Scientist: The target is a bacterial F5/8 type C domain-containing protein, with this sequence: MFIGTPQNMQVPRLEKPLGKPRPPFLAPAGTKNVALGKPVSGSDEEPIIGELEMITDGDKEAEEGSYVELGPFQQYVTIDLGAKHTIYALVFWHFHKQPRIYFDVIVQMADDADFTKNVRTLFNNDHDNSSGLGAGADLHYVETSEGKLIDARGVQARYVRLYSNGNNNNDLNHYIEVAVYGQPVK

The starting minibinder is: NLELLEKFYEKLKEAVREYFPEEMVEKLEYIFENAKNLKELFKEFQKFFKLLKEKYAKTKESKKEFEEFKKEVSKIISEFLEELRKQ

This is the structural model for those sequences.
């Protein structure tokens, strides 16, 4: 019932519902979820609920015990793909059992764990730069069971970092799963 | 709001006392006394909870108890943040 039909969502610059299932994303042959089973680190290394490893365990369901709850305010998670990959798409799920909008969602890729080399920002809906990571122009969106898809346009990177800064229900941060669709750079 | 913060402190203190030695309650007190704002306070909580896991969650039984502690803490944090939004 909550997926795709937000009734009390009143935020500016909000993505309109598509009104139908999202079309398949097409990627080159051999593309797979290269984040599956990969190490996850972050600003909160002992989540309030769950463990960081659950973010890349392949479980996309919003059932009890299937999500990670991080502390409040700005938090981030980092996935180490183990090697540089050509990345075509990301799909990530925050908590979506009820309609939610997460704030200051910023997705970055880089060549190093400290995010100092070849940093690319793929999504940023922090419109006033409260994050200090630069103001972005991407729309707010309501979480759904389809996940948020980002076209990564073949960016090559080893590390993927996702930021959020609470949601419209509380100041906490959640992840169910992050999938990174790509293939190794030869 | 000082009254909400003190109520939050008292609930969190009791949860820590239920599961850990008084030394850890004293560390929690220090964190509350020295944090300059809520963002800093919660950053120190993240470090503190990591310390508790590293120091006390060593056996299968103590890991289970640590998870129960985290569930109790989750409720306390959620209630505090909800009350704060009403102000």
């Amino acid at each position: 019932m909550f997926i795709g039909t937000p009734q009390n969502m009143q935020v500016p610059r909000l993505e309109k519902p598509l009104g139908k299932p999202r079309p398949p994303f097409l990627a080159p042959a051999g593309t797979k979820n290269v984040a599956l089973g990969k190490p996850v680190s972050g600003s909160d290394e002992e989540p309030i609920i769950g463990e960081l490893e659950m973010i890349t365990d392949g479980d996309k369901e919003a059932e009890e015990g299937s999500y990670v709850e991080l502390g409040p305010f700005q938090q981030y998670v980092t996935i180490d793909l183990g090697a540089k990959h050509t990345i075509y798409a990301l799909v990530f799920w925050h908590f979506h059992k009820q309609p939610r909008i997460y704030f200051d969602v910023i997705v970055q890729m880089a060549d190093d764990a400290d995010f100092t080399k070849n940093v690319r920002t793929l999504f940023n809906n922090d419109h006033d730069n409260s994050s200090g990571l630069g103001a972005g122009a991407d729309l707010h969106y309501v979480e759904t069971s389809e996940g948020k898809l980002i076209d990564a346009r073949g960016v090559q990177a080893r590390y993927v970092r996702l930021y959020s800064n609470g949601n419209n229900n509380n100041d906490l941060n959640h992840y169910i799963e992050v999938a990174v669709y790509g293939q190794p750079v030869k | 709001n000082l009254e909400l913060l003190e109520k939050f402190y008292e609930k969190l203190k009791e949860a820590v006392r239920e599961y850990f030695p008084e030394e850890m309650v004293e560390k929690l007190e220090y964190i509350f006394e020295n944090a300059k704002n809520l963002k800093e306070l919660f950053k120190e909580f993240q470090k503190f909870f990591k310390l508790l896991k590293e120091k006390y969650a060593k056996t299968k039984e103590s890991k289970k108890e640590f998870e129960e502690f985290k569930k109790e803490v989750s409720k306390i944090i959620s209630e505090f943040l909800e009350e704060l939004r009403k102000q």

Colleague: All structures and outcomes here are a model's predictions, plausible but unverified by measurement.

Scientist: The binder's K53, on helix 3, lies against target E46 and forms a salt bridge with it. Is K53→M expected to bind less well than the starting design?

Colleague: Yes, far weaker binding is predicted, with no reliable placement on the target. Methionine is long but neutral, so the lost charge pairing probably matters. K53 stays.

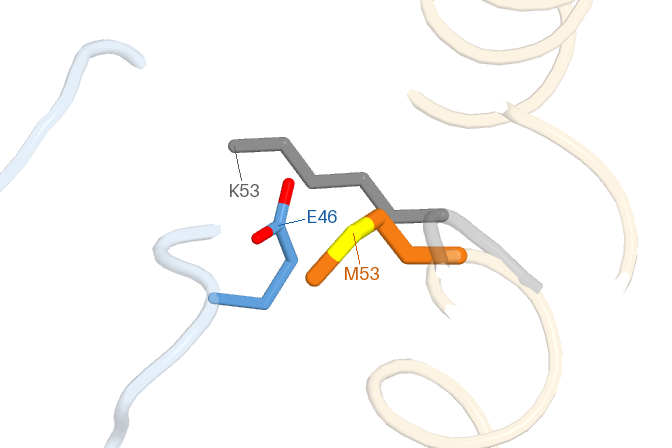
K53→M beside target E46, with the old side chain gray, the new one orange and target residues blue. These views use one predicted model apiece and draw its polar contacts as dashes; the text follows the consensus of the predictions, so the two can differ.

Scientist: Binder N1, in a loop, and L84, on helix 4, make no steady target contact. Would N1→S + L84→R hurt the grip?

Colleague: No, the predicted grip improves, making this the running best. S1 stays clear, while R84 forms a salt bridge with target D171. That is the likelier cause, though neither mutation is tested alone.

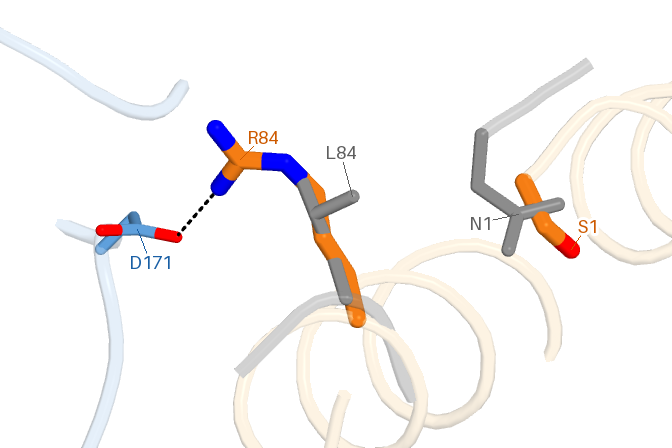
N1→S + L84→R, with target D171.

Scientist: On helix 4, K70 pairs with target E46 and hydrogen-bonds to the target backbone at P47 and G50. L81 nestles against target P72, D171 and L172. Evaluate K70→T + L81→I: better, worse or equivalent?

Colleague: A far worse predicted binder, with no dependable binding position. Threonine lacks lysine's reach and charge, and isoleucine branches differently from leucine. Either could be responsible.

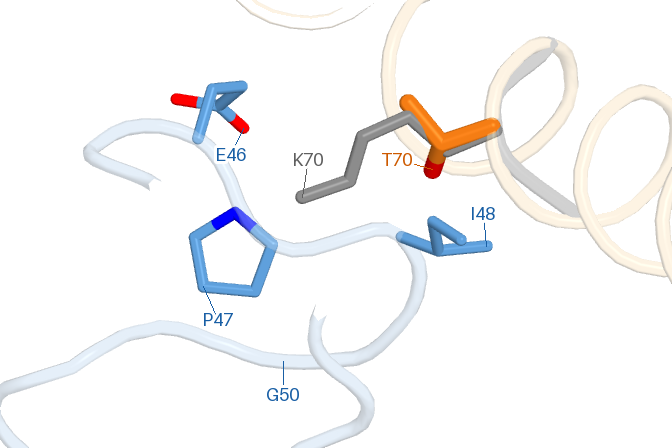
K70→T overlaid on the earlier pose, with target E46, P47, I48 and G50.

Scientist: K39, on helix 3, rests against target F73. Tell me whether K39→I leaves predicted binding better or worse.

Colleague: Better, by prediction, so it joins the running best. I39 still meets F73, and binder K70 now also presses against target E46. A hydrophobic side chain probably suits the aromatic ring better.

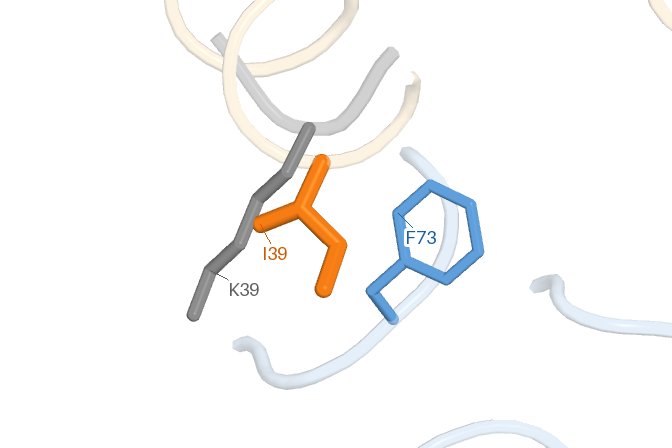
K39→I, with target F73.

Scientist: F66, on helix 4, leans on target E46. How does F66→V affect recognition?

Colleague: Predicted recognition is essentially unchanged, so F66 stays. Valine loses steady contact, and binder Q46 loses its hydrogen bonds. New contacts may compensate, including binder K50 with target E46 and binder K70 with target I48.

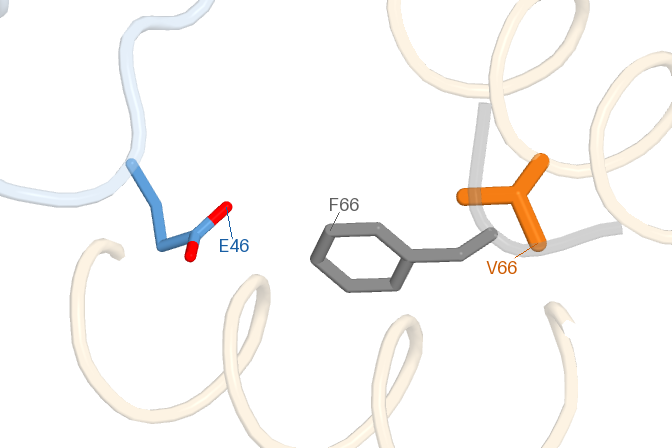
F66→V, with target E46.

Scientist: On helix 3, F49 and K53 both touch target E46, K53 through its salt bridge. Is F49→W + K53→N expected to bind less well than the running best?

Colleague: Yes, far weaker binding is predicted, and the model cannot settle on a complex. As with methionine, position 53 loses its charge, though tryptophan's bulk might also interfere.

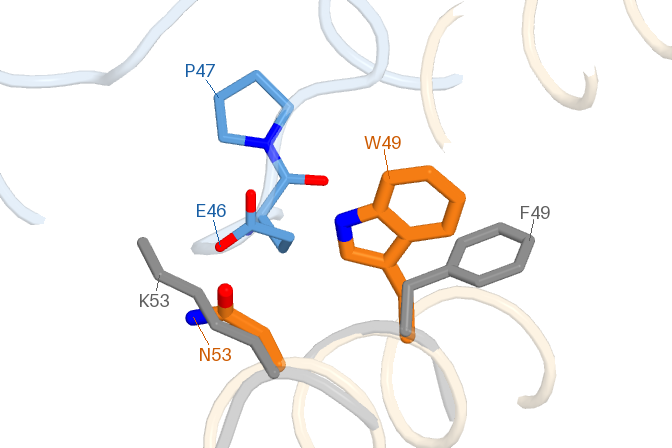
F49→W + K53→N overlaid on the earlier pose, with target E46 and P47.

Scientist: Helix 3's F42 covers target P72 and F73, while L81 meets target P72 and L172. Would F42→L + L81→H hurt the grip?

Colleague: Yes, the predicted grip weakens greatly, leaving no trustworthy pose. A smaller residue at 42 or a polar one at 81 could disrupt the hydrophobic packing around P72.

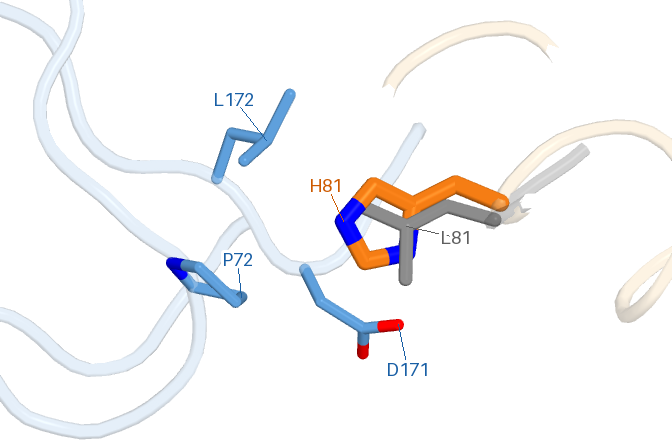
L81→H overlaid on the earlier pose, with target P72, D171 and L172.

Scientist: K70 lies along target E46, pairs with its charge and hydrogen-bonds to target P47's backbone. Is K70→R better, worse or equivalent?

Colleague: Worse, as modelled, so lysine stays. Arginine keeps the backbone bond but loses the salt bridge and packing with E46. Charge alone seems insufficient here; arginine's broad tip may fit poorly.

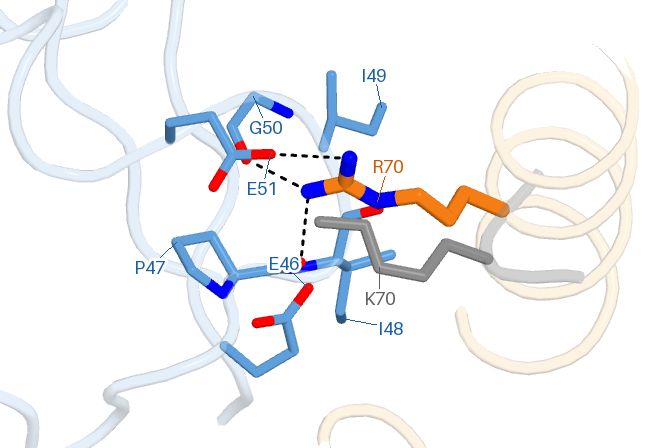
K70→R, with target residues E46 through E51.

Scientist: R85, on helix 4, only grazes target N169. Does R85→K leave predicted binding better or worse?

Colleague: Neither; predicted binding is about equal, and R85 stays. Lysine settles against target N170, apparently exchanging one peripheral contact for another.

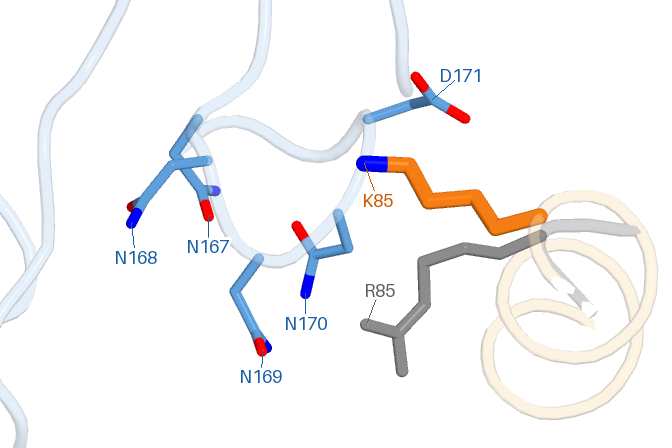
R85→K, with target residues N167 through D171.

Scientist: Helix 4's E67 sits near target E46 and E51, all negatively charged. Help me understand what E67→F does to recognition.

Colleague: Predicted recognition hardly changes, so E67 stays. Phenylalanine removes the like-charge pairing but finds no steady partner. Binder K50 and K70 lose packing with target E45 and E46, respectively, perhaps offsetting any benefit.

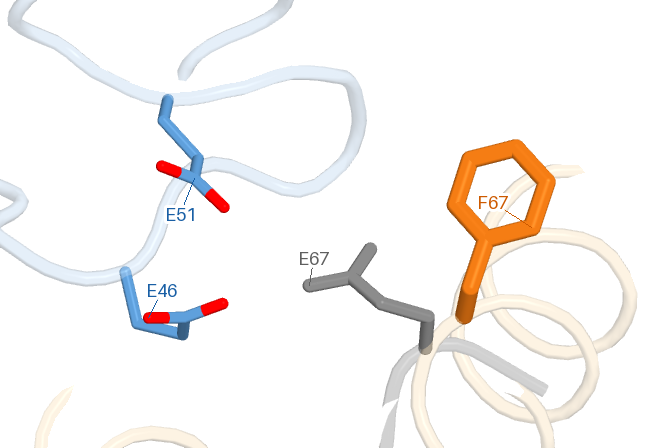
E67→F, with target E46 and E51.

Scientist: F66 touches target E46, and E67 lies near the same acidic patch. Is F66→L + E67→S expected to bind less well?

Colleague: No, comparable binding is predicted, and the running best stands. L66 just brushes E46, S67 has no steady contact, and nearby packing shifts. Neither original side chain seems essential.

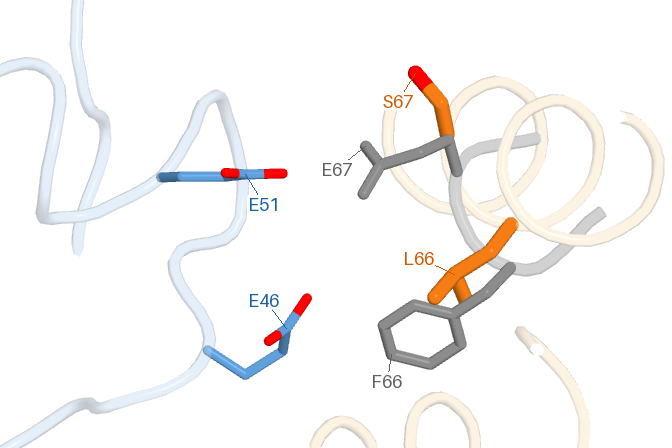
F66→L + E67→S, with target E46 and E51.

Scientist: Binder Q46, on helix 3, touches target D44 and hydrogen-bonds to target Q75 and the backbone of target S43. R85 skims target N169. Would Q46→I + R85→Y hurt the grip?

Colleague: Yes, the predicted grip is far weaker. I46 still touches D44 but cannot make those hydrogen bonds, while Y85 bonds to target N168's backbone. Blame is uncertain, especially as the F66→V variant lost the same bonds without a penalty.

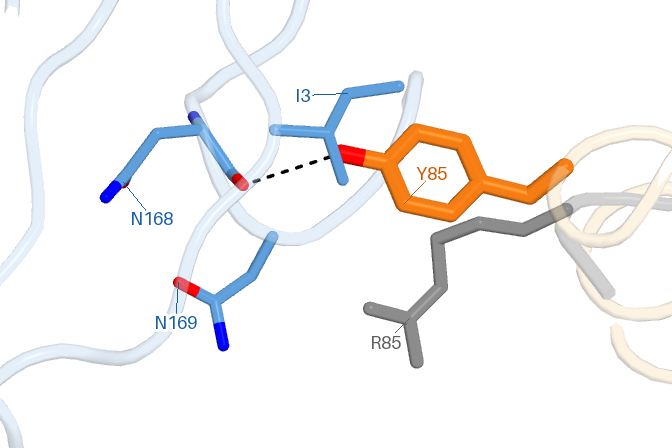
R85→Y, with target I3, N168 and N169.

Scientist: F49 sits against target E46. Evaluate F49→L: better, worse or equivalent?

Colleague: A better predicted binder, and the new running best. Leucine keeps the same contact, so the contacts don't explain the gain. A smaller side chain may simply fit more comfortably.

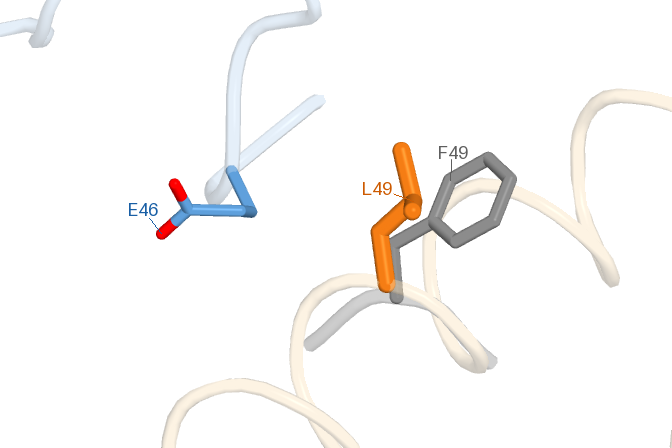
F49→L, with target E46.

Scientist: I39 touches target F73, and F42 spans target P72 and F73. Tell me whether I39→L + F42→D is predicted to bind better or worse.

Colleague: Far worse, by prediction, with no credible docked arrangement. Putting aspartate's charge against hydrophobic rings is the likelier problem, although the trial doesn't isolate it.

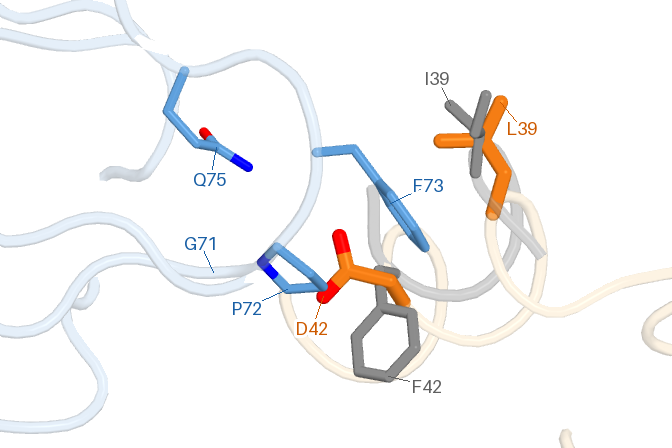
I39→L + F42→D, with target G71, P72, F73 and Q75.

Scientist: Returning to F66 and its contact with target E46, how does F66→E affect recognition?

Colleague: Predicted recognition suffers, so F66 remains. Glutamate places a negative charge beside E46. Since the valine and leucine variants held steady, repulsion explains this better than losing the ring.

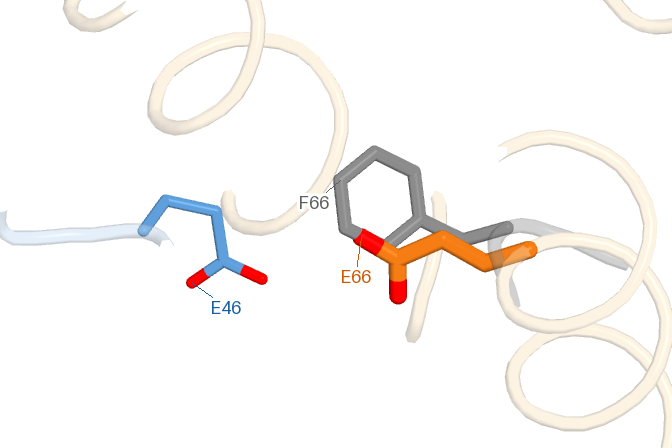
F66→E, with target E46.

Scientist: L38, on helix 3, also contacts target F73. Is L38→I expected to bind less well than the running best?

Colleague: No, similar binding is predicted, and L38 stays. Isoleucine keeps the contact, presumably offering much the same hydrophobic surface.

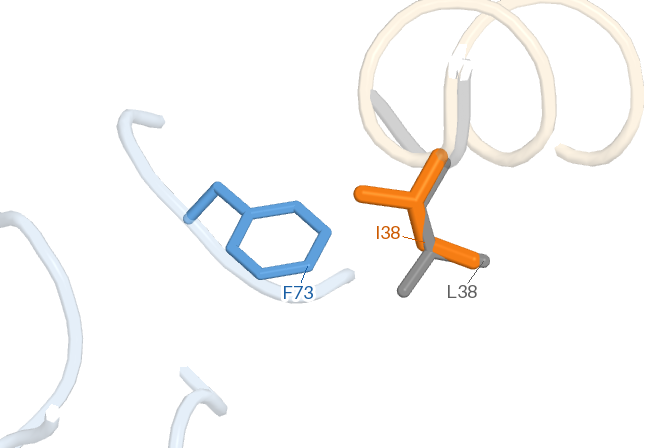
L38→I, with target F73.

Scientist: Would F42→M, replacing the ring that lies against target P72 and F73, hurt the grip?

Colleague: No, predicted binding holds steady, and F42 is retained. Methionine reaches both residues, suggesting that a long, flexible hydrophobic chain can substitute for the ring.

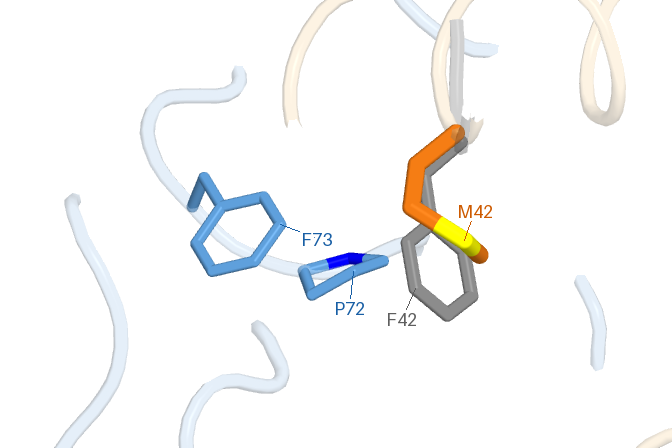
F42→M, with target P72 and F73.

Scientist: L38 and F42 both meet target F73, and F42 also meets target P72. Is L38→Q + F42→I better, worse or equivalent?

Colleague: Worse, as modelled. Both replacements keep those contacts, but binder I39 loses target F73, and binder Q46 loses its bond to target S43. Glutamine's polarity or isoleucine's shorter, branched shape may unsettle the patch.

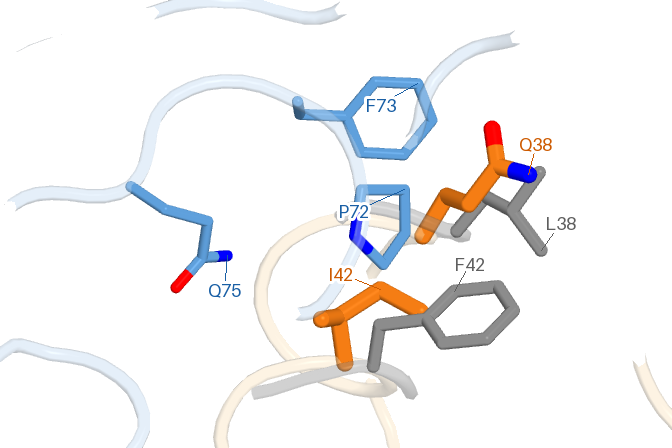
L38→Q + F42→I, with target P72, F73 and Q75.

Scientist: Which design is best overall?

Colleague: The one carrying N1→S + K39→I + F49→L + L84→R. It has a confidently modelled interface and is predicted to bind far better than the start: SLELLEKFYEKLKEAVREYFPEEMVEKLEYIFENAKNLIELFKEFQKFLKLLKEKYAKTKESKKEFEEFKKEVSKIISEFLEERRKQ

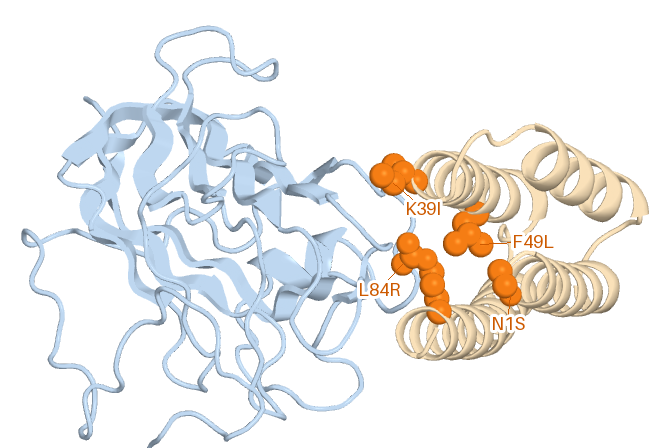
The final complex, with the target pale blue, the binder pale orange and side chains that differ from the start as orange spheres.

Scientist: What does this target want from a binder?

Colleague: The predictions favor hydrophobic cover for target P72 and F73: leucine or isoleucine at binder position 38, isoleucine at 39, and phenylalanine or methionine at 42. Binder L81 extends that cover to target L172, and both trials replacing it fare badly, though each includes another mutation.

Around the target's acidic loop, they favor binder lysines at 53 and 70 pairing with target E46, and leucine at 49 alongside. The best design also pairs binder K50 with target E45 and binder R84 with target D171. Binder Q46 and S74 supply hydrogen bonds, the latter to target E69, though their individual worth is untested.

Binder positions 66, 67 and 85 tolerate some variation. The predictions argue against neutralizing 53, swapping K70 for arginine or putting an acid at 66, and, less certainly, against polar or charged residues at 38, 42 and 81.